The target is a DUF3577 domain-containing protein from Neisseria, possibly a single domain of it.

Target sequence: MSANQTQQVPAYFNLTADGVGYLNRVRIVQSKGKRGSEYFACTIQALHGDADEKSRFDIRIVGGEAKEIFARMLDEFPALLDKDYKRRPTVFVGFRVSDLKPVCFETSAKNDKGEEIKVTTPSIDARLLKFKFVKVNRELWYKSQDGQPDAESSSEVPADAVAA

Starting minibinder sequence: GEINIEVPKKLKNPIVVLIRVKDKDGNVIARLTLVIRQNKDGSLSVKIYPIVKNGKATVDIKKDGDGYDITATVEVNGETTTITIRVRRKQ

Backbone model:
Amino acid sequence: MSANQTQQVPAYFNLTADGVGYLNRVRIVQSKGKRGSEYFACTIQALHGDADEKSRFDIRIVGGEAKEIFARMLDEFPALLDKDYKRRPTVFVGFRVSDLKPVCFETSAKNDKGEEIKVTTPSIDARLLKFKFVKVNRELWYKSQDGQPDAESSSEVPADAVAA
Amino acid sequence: GEINIEVPKKLKNPIVVLIRVKDKDGNVIARLTLVIRQNKDGSLSVKIYPIVKNGKATVDIKKDGDGYDITATVEVNGETTTITIRVRRKQ
């Protein structure tokens, strides 16, 4: 009887974080190329330290349950996609993220004279595994079930439908 | 249009598909998020969440054997678009 050798799976190291913060800048992003799959993205201003201290996280939603919760939120609160900040509900979340990567990018700002200047803005790119809770306009809208897995979804498949 | 989604015999994690509904000019007029899960008894369940700007969508979900036939009707600018999504388990 020939025994198959058990191969050891290479080590894989996840860097994860848990936190709470304000969620905004909701987007649906197409992966590279015109025919790439779409994914949900957002920004979370994660609280740390004193009440006014926040760190910016630029998020791709990757957890399967998290994707469903995000889709449900956009269905119920479509104003989240509105460019007018005043029309958006306030969203506060508890979250778990993975694959933290510090990044920098340029933004435009105005100095004290009203002149436009370029500023380097730090952020943390991350993949969201799980929403622990979601509050919309200060009211609990979703709370995760204890012991729920933090797994990524099993597949992302691009799909298009064309009107007849 | 018609979209066919094949599901593995064993599905541990949900399948989430973002479906773009396009008009004849290729403009995206709606998006549908399809979520497919396997229940403890091995059967599939599906949910769908529309996103429609300046319009509405209605979704009819019909079970067909161990799969589903989904009909989504999107109305934008007075025009109606119907798409069919078939969810079937791989053999």

All structures and effects on binding are computed predictions, not measurements.

## Variant 1: I19V/K24R

Binder Ile19 rests against Ala159 in the target's C-terminal tail, and binder Lys24 grazes Ala163. Predicted binding is essentially unchanged, so the starting design remains the template. Val19 keeps the Ala159 contact and Arg24 hydrogen-bonds to the backbone of target Ala164, while binder Lys47 loses its salt bridge to target Glu68.

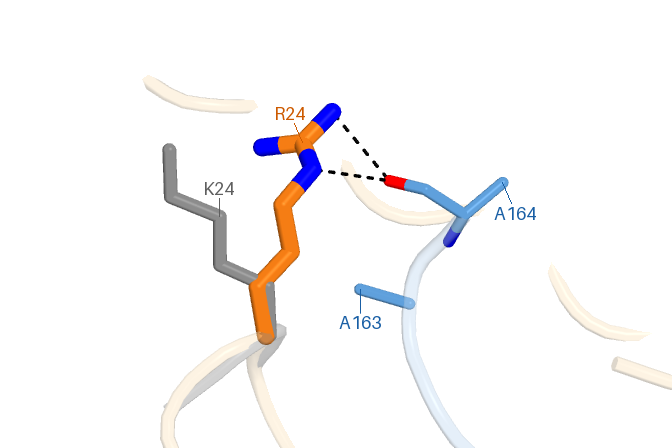
K24R beside target Ala163 and Ala164, with the old side chain gray, the new one orange and target residues blue. The close-ups each come from a single predicted structure, whose polar contacts are dashed; only those that persist from model to model count as bonds in the text.

## Variant 2: R37Y/Y49F

Binder Arg37 forms salt bridges with the target's helical Glu65 and Glu68. Binder Tyr49 hydrogen-bonds to Glu68 and packs against it, Ala71 and Arg72. The variant ranks far lower, with no reliable docking arrangement. Both mutations remove a polar partner of Glu68, but their effects are not separated here.

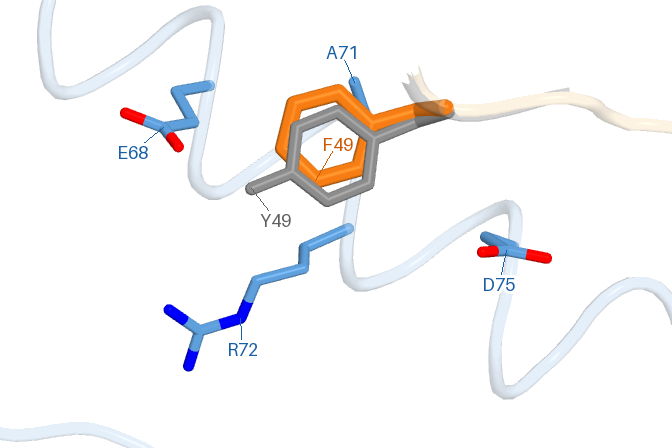
Y49F overlaid on the template's pose, with target Glu68, Ala71, Arg72 and Asp75.

## Variant 3: N13S/V35L

Binder Asn13 touches target Ser154 and shares a backbone hydrogen bond with it, and binder Val35 lies against target Glu68. The predicted effect is strongly negative, and the binder's placement becomes uncertain. Leucine may crowd Glu68, though the loop mutation could also contribute.

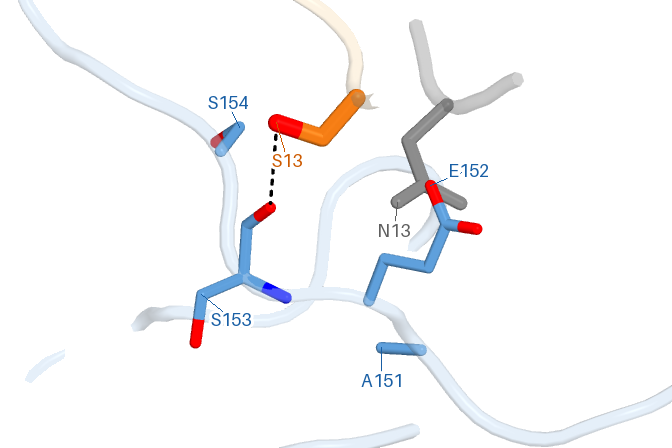
N13S near target Ala151, Glu152, Ser153 and Ser154.

## Variant 4: R37Y

Binder Arg37, the partner of target Glu65 and Glu68, now changes alone. The variant scores far below the template and yields no dependable pose. Neutral tyrosine cannot form either salt bridge, suggesting that this acidic patch needs a positive charge opposite it. This mutation alone could account for variant 2.

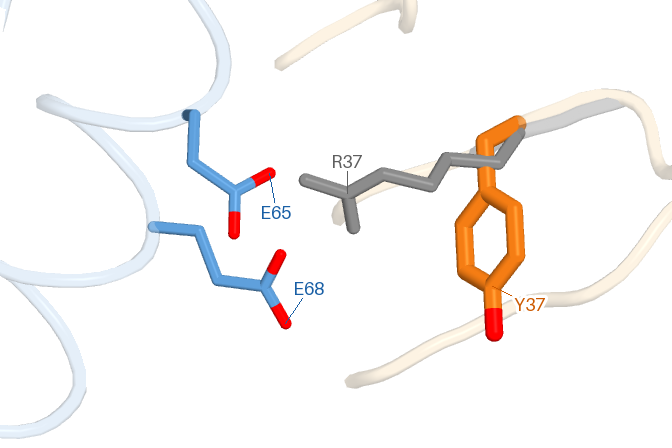
R37Y overlaid on the template's pose, with target Glu65 and Glu68.

## Variant 5: V52I

Val52, in a binder loop, has no consistent contact with the target. The variant ranks higher and becomes the template. Ile52 makes no steady contact either, and binder Gly1, Ile3 and Pro14 lose interactions with target Val162, Ala161 and Ser154, respectively. The contacts do not explain the gain.

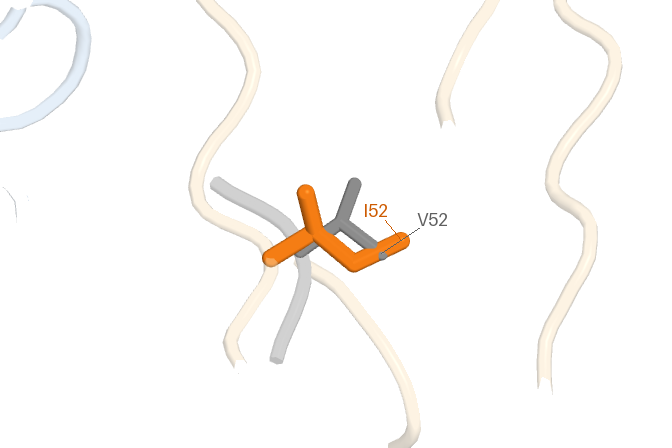
V52I, with no target residue close enough to draw.

## Variant 6: R20A/R37Y

Binder Arg20 forms salt bridges with target Glu38 and Asp160 and hydrogen-bonds to the Gly36 backbone, while its own backbone pairs with Ala159 and Ala161. Binder Arg37 pairs with target Glu68. Predicted binding is sharply reduced, with no trustworthy pose. R37Y was already damaging alone, so little can be inferred about R20A.

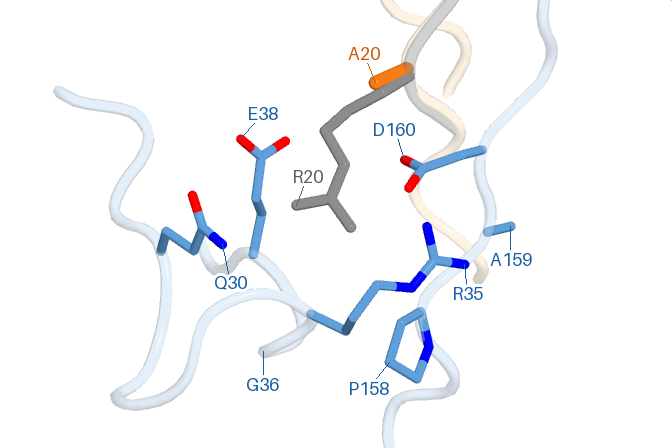
R20A overlaid on the template's pose, with target residues including Gly36, Glu38, Ala159 and Asp160.

## Variant 7: K47R

Binder Lys47 only brushes target Glu68 in this template. The variant scores about level with it and is not retained. Arg47 forms a salt bridge with Glu68, which may add little because binder Arg37 and Tyr49 already engage that carboxylate.

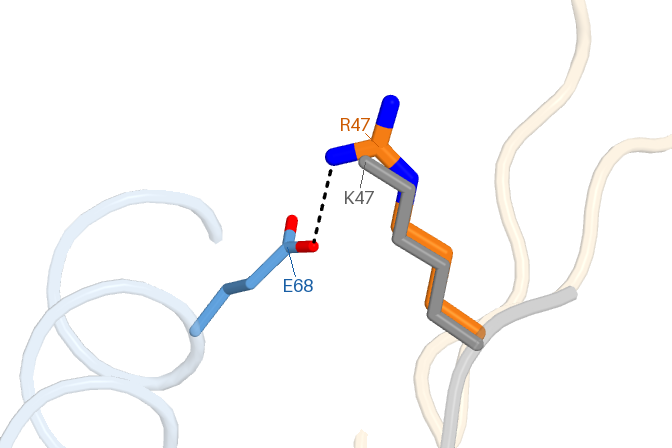
K47R beside target Glu68.

## Variant 8: K24E/P50Y

Binder Lys24 lightly contacts target Ala163 and Ala164, and binder Pro50 just reaches target Asp75. The variant ranks much lower and cannot be docked with confidence. Reversing a charge near the target's acidic tail could be responsible, as could placing a large ring next to Tyr49 on the binder's fourth strand.

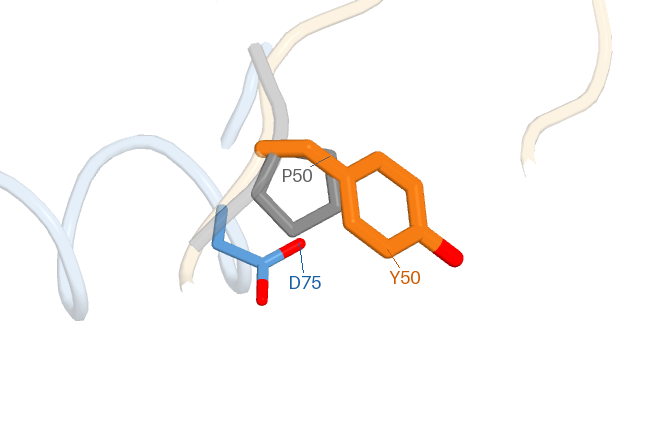
P50Y overlaid on the template's pose, with target Asp75.

## Variant 9: V35R

Val35, on the binder's third strand, packs against target Glu68. The predicted effect is large and negative, leaving the pose unresolved. Although arginine complements the nearby glutamates in charge, it is probably too large for a position facing directly onto the helix. Crowding would also fit V35L in variant 3.

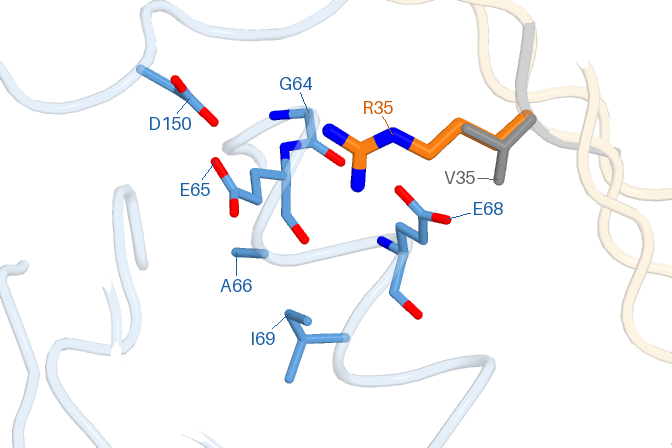
V35R overlaid on the template's pose, with target residues including Gly64, Glu65, Glu68 and Ile69.

## Variant 10: K22R

Binder Lys22 forms a salt bridge with target Asp160 and backbone hydrogen bonds with Ala161 and Ala163. Predicted binding is about the same, and the template stands. Arg22 preserves these interactions and adds packing against target Val162, so the two basic residues appear interchangeable here.

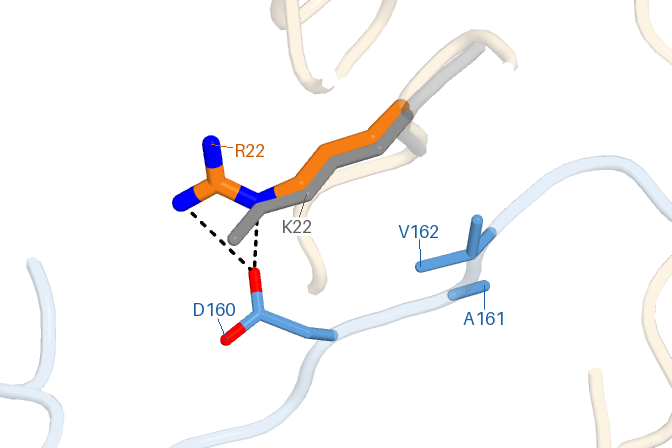
K22R with target Asp160, Ala161 and Val162.

## Variant 11: P14L/R20P

Binder Pro14 sits against target Gly64, while binder Arg20 engages Gly36, Glu38 and the tail from Ala159 to Ala161. The variant scores above the template and replaces it, carrying V52I forward.

The binder shifts position. Leu14 covers both Gly64 and Glu65, binder Ile51 gains contact with target Ile28, and Pro20 keeps only a glancing contact with Glu38. Proline lacks the amide hydrogen used in strand pairing, so it may release the tail, while leucine adds packing on the helix. Neither mutation can be credited alone, but the Arg20 network is evidently dispensable in this combination.

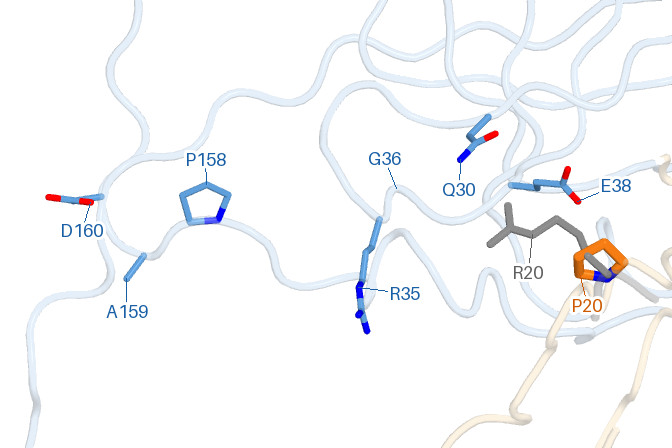
R20P with target residues including Gly36, Glu38, Ala159 and Asp160.

## Variant 12: Y49W

Binder Tyr49 lies across target Glu68, Ala71 and Arg72 and hydrogen-bonds to Glu68. With tryptophan, the design ranks far lower. Trp49 retains all these contacts, and the only recognizable loss is between binder Ile51 and target Ile28. The larger ring may fit less well, but the contacts do not explain so large a drop.

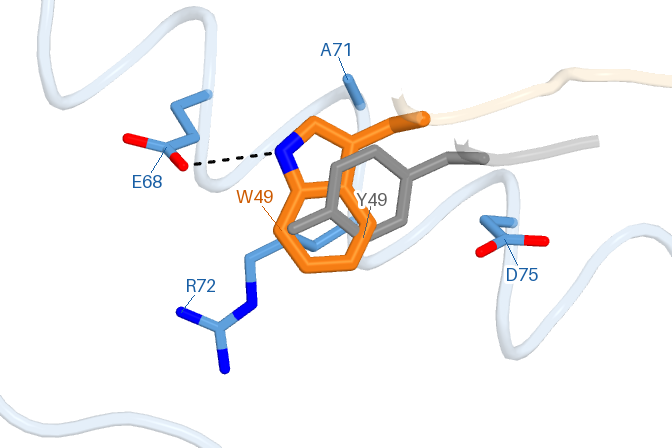
Y49W with target Glu68, Ala71, Arg72 and Asp75.

## Variant 13: Y49Q

Glutamine replaces the same binder tyrosine, whose ring and hydroxyl engage the target helix at Glu68, Ala71 and Arg72. Predicted binding is greatly reduced. In a shifted pose, Gln49 packs against Ala71, Arg72 and Asp75 and hydrogen-bonds to Asp75 instead of Glu68. Binder Ile51 again loses target Ile28. A flexible amide seems a poor substitute for a flat ring that reaches Glu68.

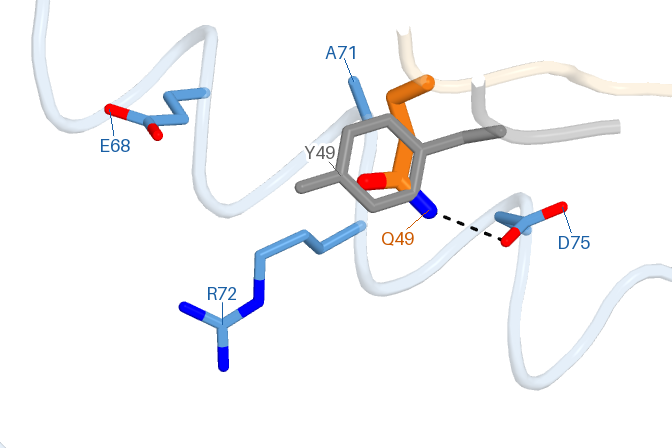
Y49Q with target Glu68, Ala71, Arg72 and Asp75.

## Variant 14: Y49L/I51L

Binder Tyr49 spans target Glu68, Ala71 and Arg72, and binder Ile51 fits against the hydrophobic Ile28, Phe40 and Leu74. The variant scores far below the template. As the pose moves, Leu49 loses Glu68, and Leu51 keeps Leu74 but trades Ile28 and Phe40 for Leu81. A new salt bridge from binder Lys47 to Glu68 apparently cannot compensate, and either mutation may be responsible.

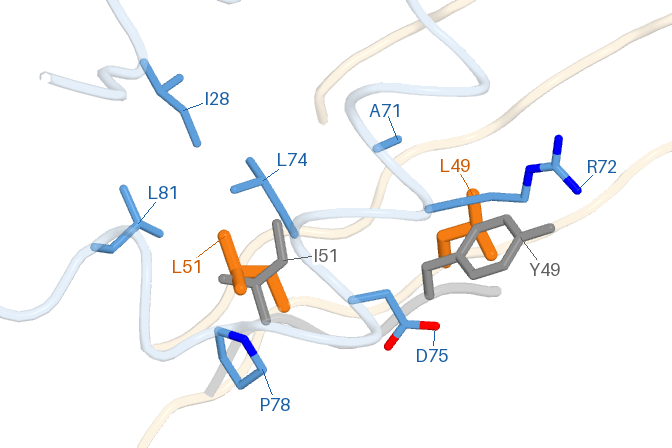
Y49L/I51L with target residues including Ile28, Ala71, Arg72, Leu74 and Leu81.

## Variant 15: T33S/Y49F

Binder Thr33 packs against target Ala71, and binder Tyr49 contacts Glu68, Ala71 and Arg72, hydrogen-bonding to the first. The predicted effect is negative, though milder than in the preceding three variants. The binder shifts, Ser33 only grazes target Phe40 and Ala71, and binder Lys47 pairs with Glu68. Phe49 keeps the ring contacts and adds Asp75 but cannot make the hydrogen bond. That loss is a plausible cause, although T33S may share in it.

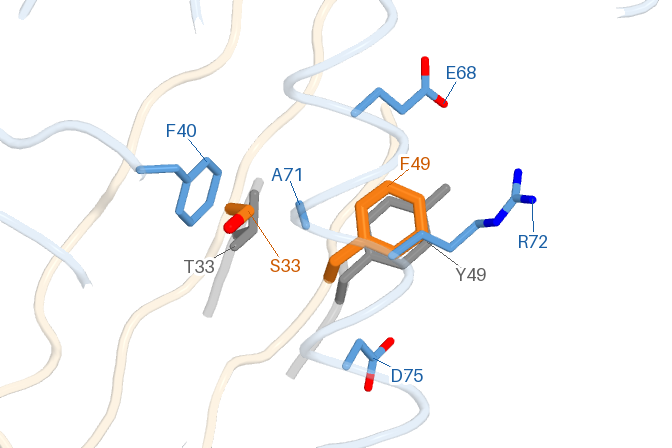
T33S/Y49F with target Phe40, Glu68, Ala71, Arg72 and Asp75.

## Variant 16: L14F/R31Q

Binder Leu14 covers target Gly64 and Glu65. Binder Arg31 packs against target Ile28 and Glu38 and forms a salt bridge with the latter. The variant ranks much lower, without a credible pose. Glutamine removes the charge facing Glu38, and phenylalanine may be too bulky against the helix; the two cannot be told apart.

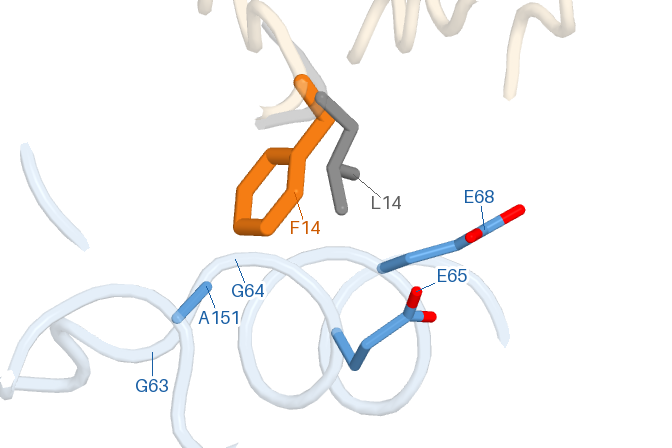
L14F overlaid on the template's pose, with target Gly63, Gly64, Glu65, Glu68 and Ala151.

## Variant 17: P20H/V35Y

Binder Pro20 has marginal contact with target Glu38, and binder Val35 rests on Glu68. Predicted binding is strongly reduced, and no reliable placement emerges. Tyrosine, like leucine and arginine before it, may overfill position 35, though a contribution from P20H cannot be excluded.

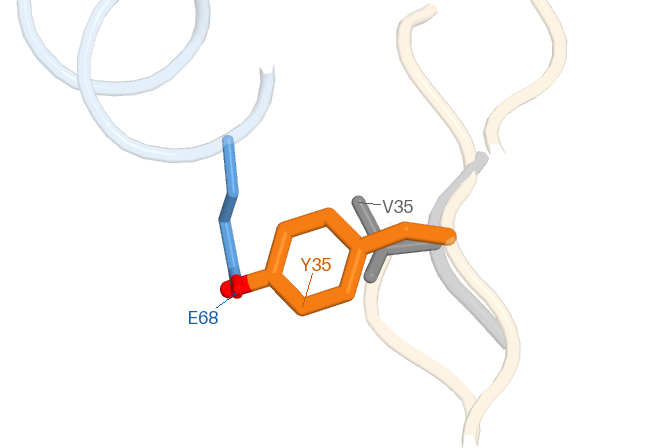
V35Y overlaid on the template's pose, with target Glu68.

## Variant 18: T33A/K53L

Binder Thr33 lies against target Ala71, while Lys53, in a binder loop, skims target Leu81, Asp82 and Lys83. The variant ranks higher and becomes the template. The pose shifts, Leu53 packs against Asp82, Ala33 scarcely reaches Ala71, and binder Ile51 loses target Ile28. Leucine may settle against this edge of the site better than a mobile lysine, or alanine may ease the fit over the helix. Their contributions are not separated.

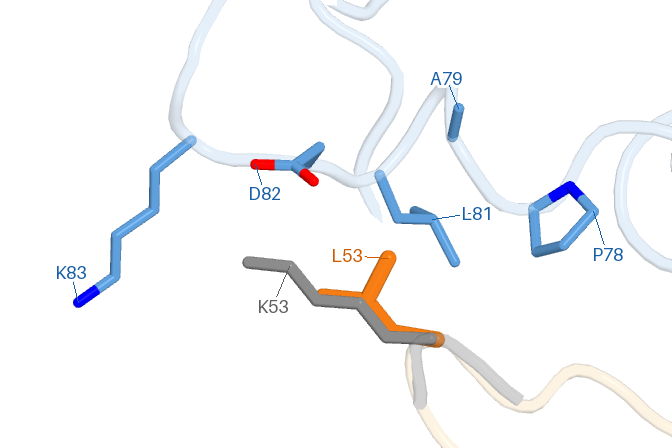
K53L with target Pro78, Ala79, Leu81, Asp82 and Lys83.

## Final design and preferences of the target

The best design carries P14L/R20P/T33A/V52I/K53L. It ranks far above the starting design, and its interface is predicted with confidence.

Final sequence: GEINIEVPKKLKNLIVVLIPVKDKDGNVIARLALVIRQNKDGSLSVKIYPIILNGKATVDIKKDGDGYDITATVEVNGETTTITIRVRRKQ

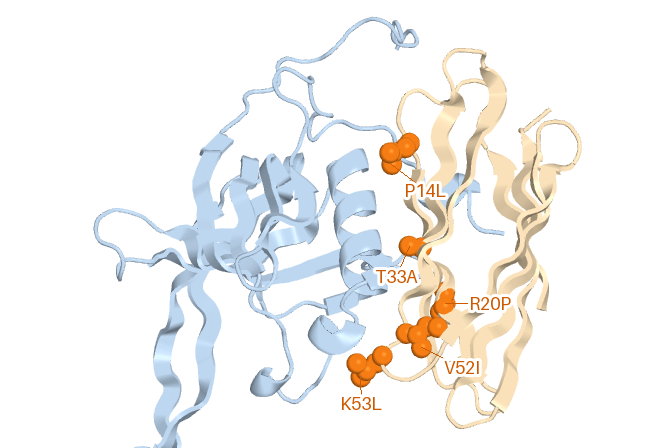
The final complex, with the target pale blue, the binder pale orange and the side chains that differ from the start as orange spheres.

The predictions favor a binder sheet laid across the target's Gly64–Asp75 helix and the neighboring strand residues. Target Glu68 is the focus, met by binder Arg37, which also pairs with Glu65, by a basic residue at 47, and by Tyr49. Single mutations support keeping arginine at 37, a compact valine at 35, and tyrosine at 49, where both ring shape and hydroxyl appear to matter.

Around this center, the favored binder places Leu14 on target Gly64 and Glu65, Val16 on Lys67, Leu18 on Glu38 through Phe40, Ile51 on Phe40 and Leu74, and Leu53 on Asp82. Binder Arg31 supplies the charge opposite target Glu38. Support for these positions comes only from modelled contacts or paired mutations.

The predictions disfavor enlarging binder position 35, neutralizing position 37 and replacing Tyr49, even with another aromatic residue. Extra contacts with the target's C-terminal tail bring no evident predicted benefit, and the best design makes no steady contact with it.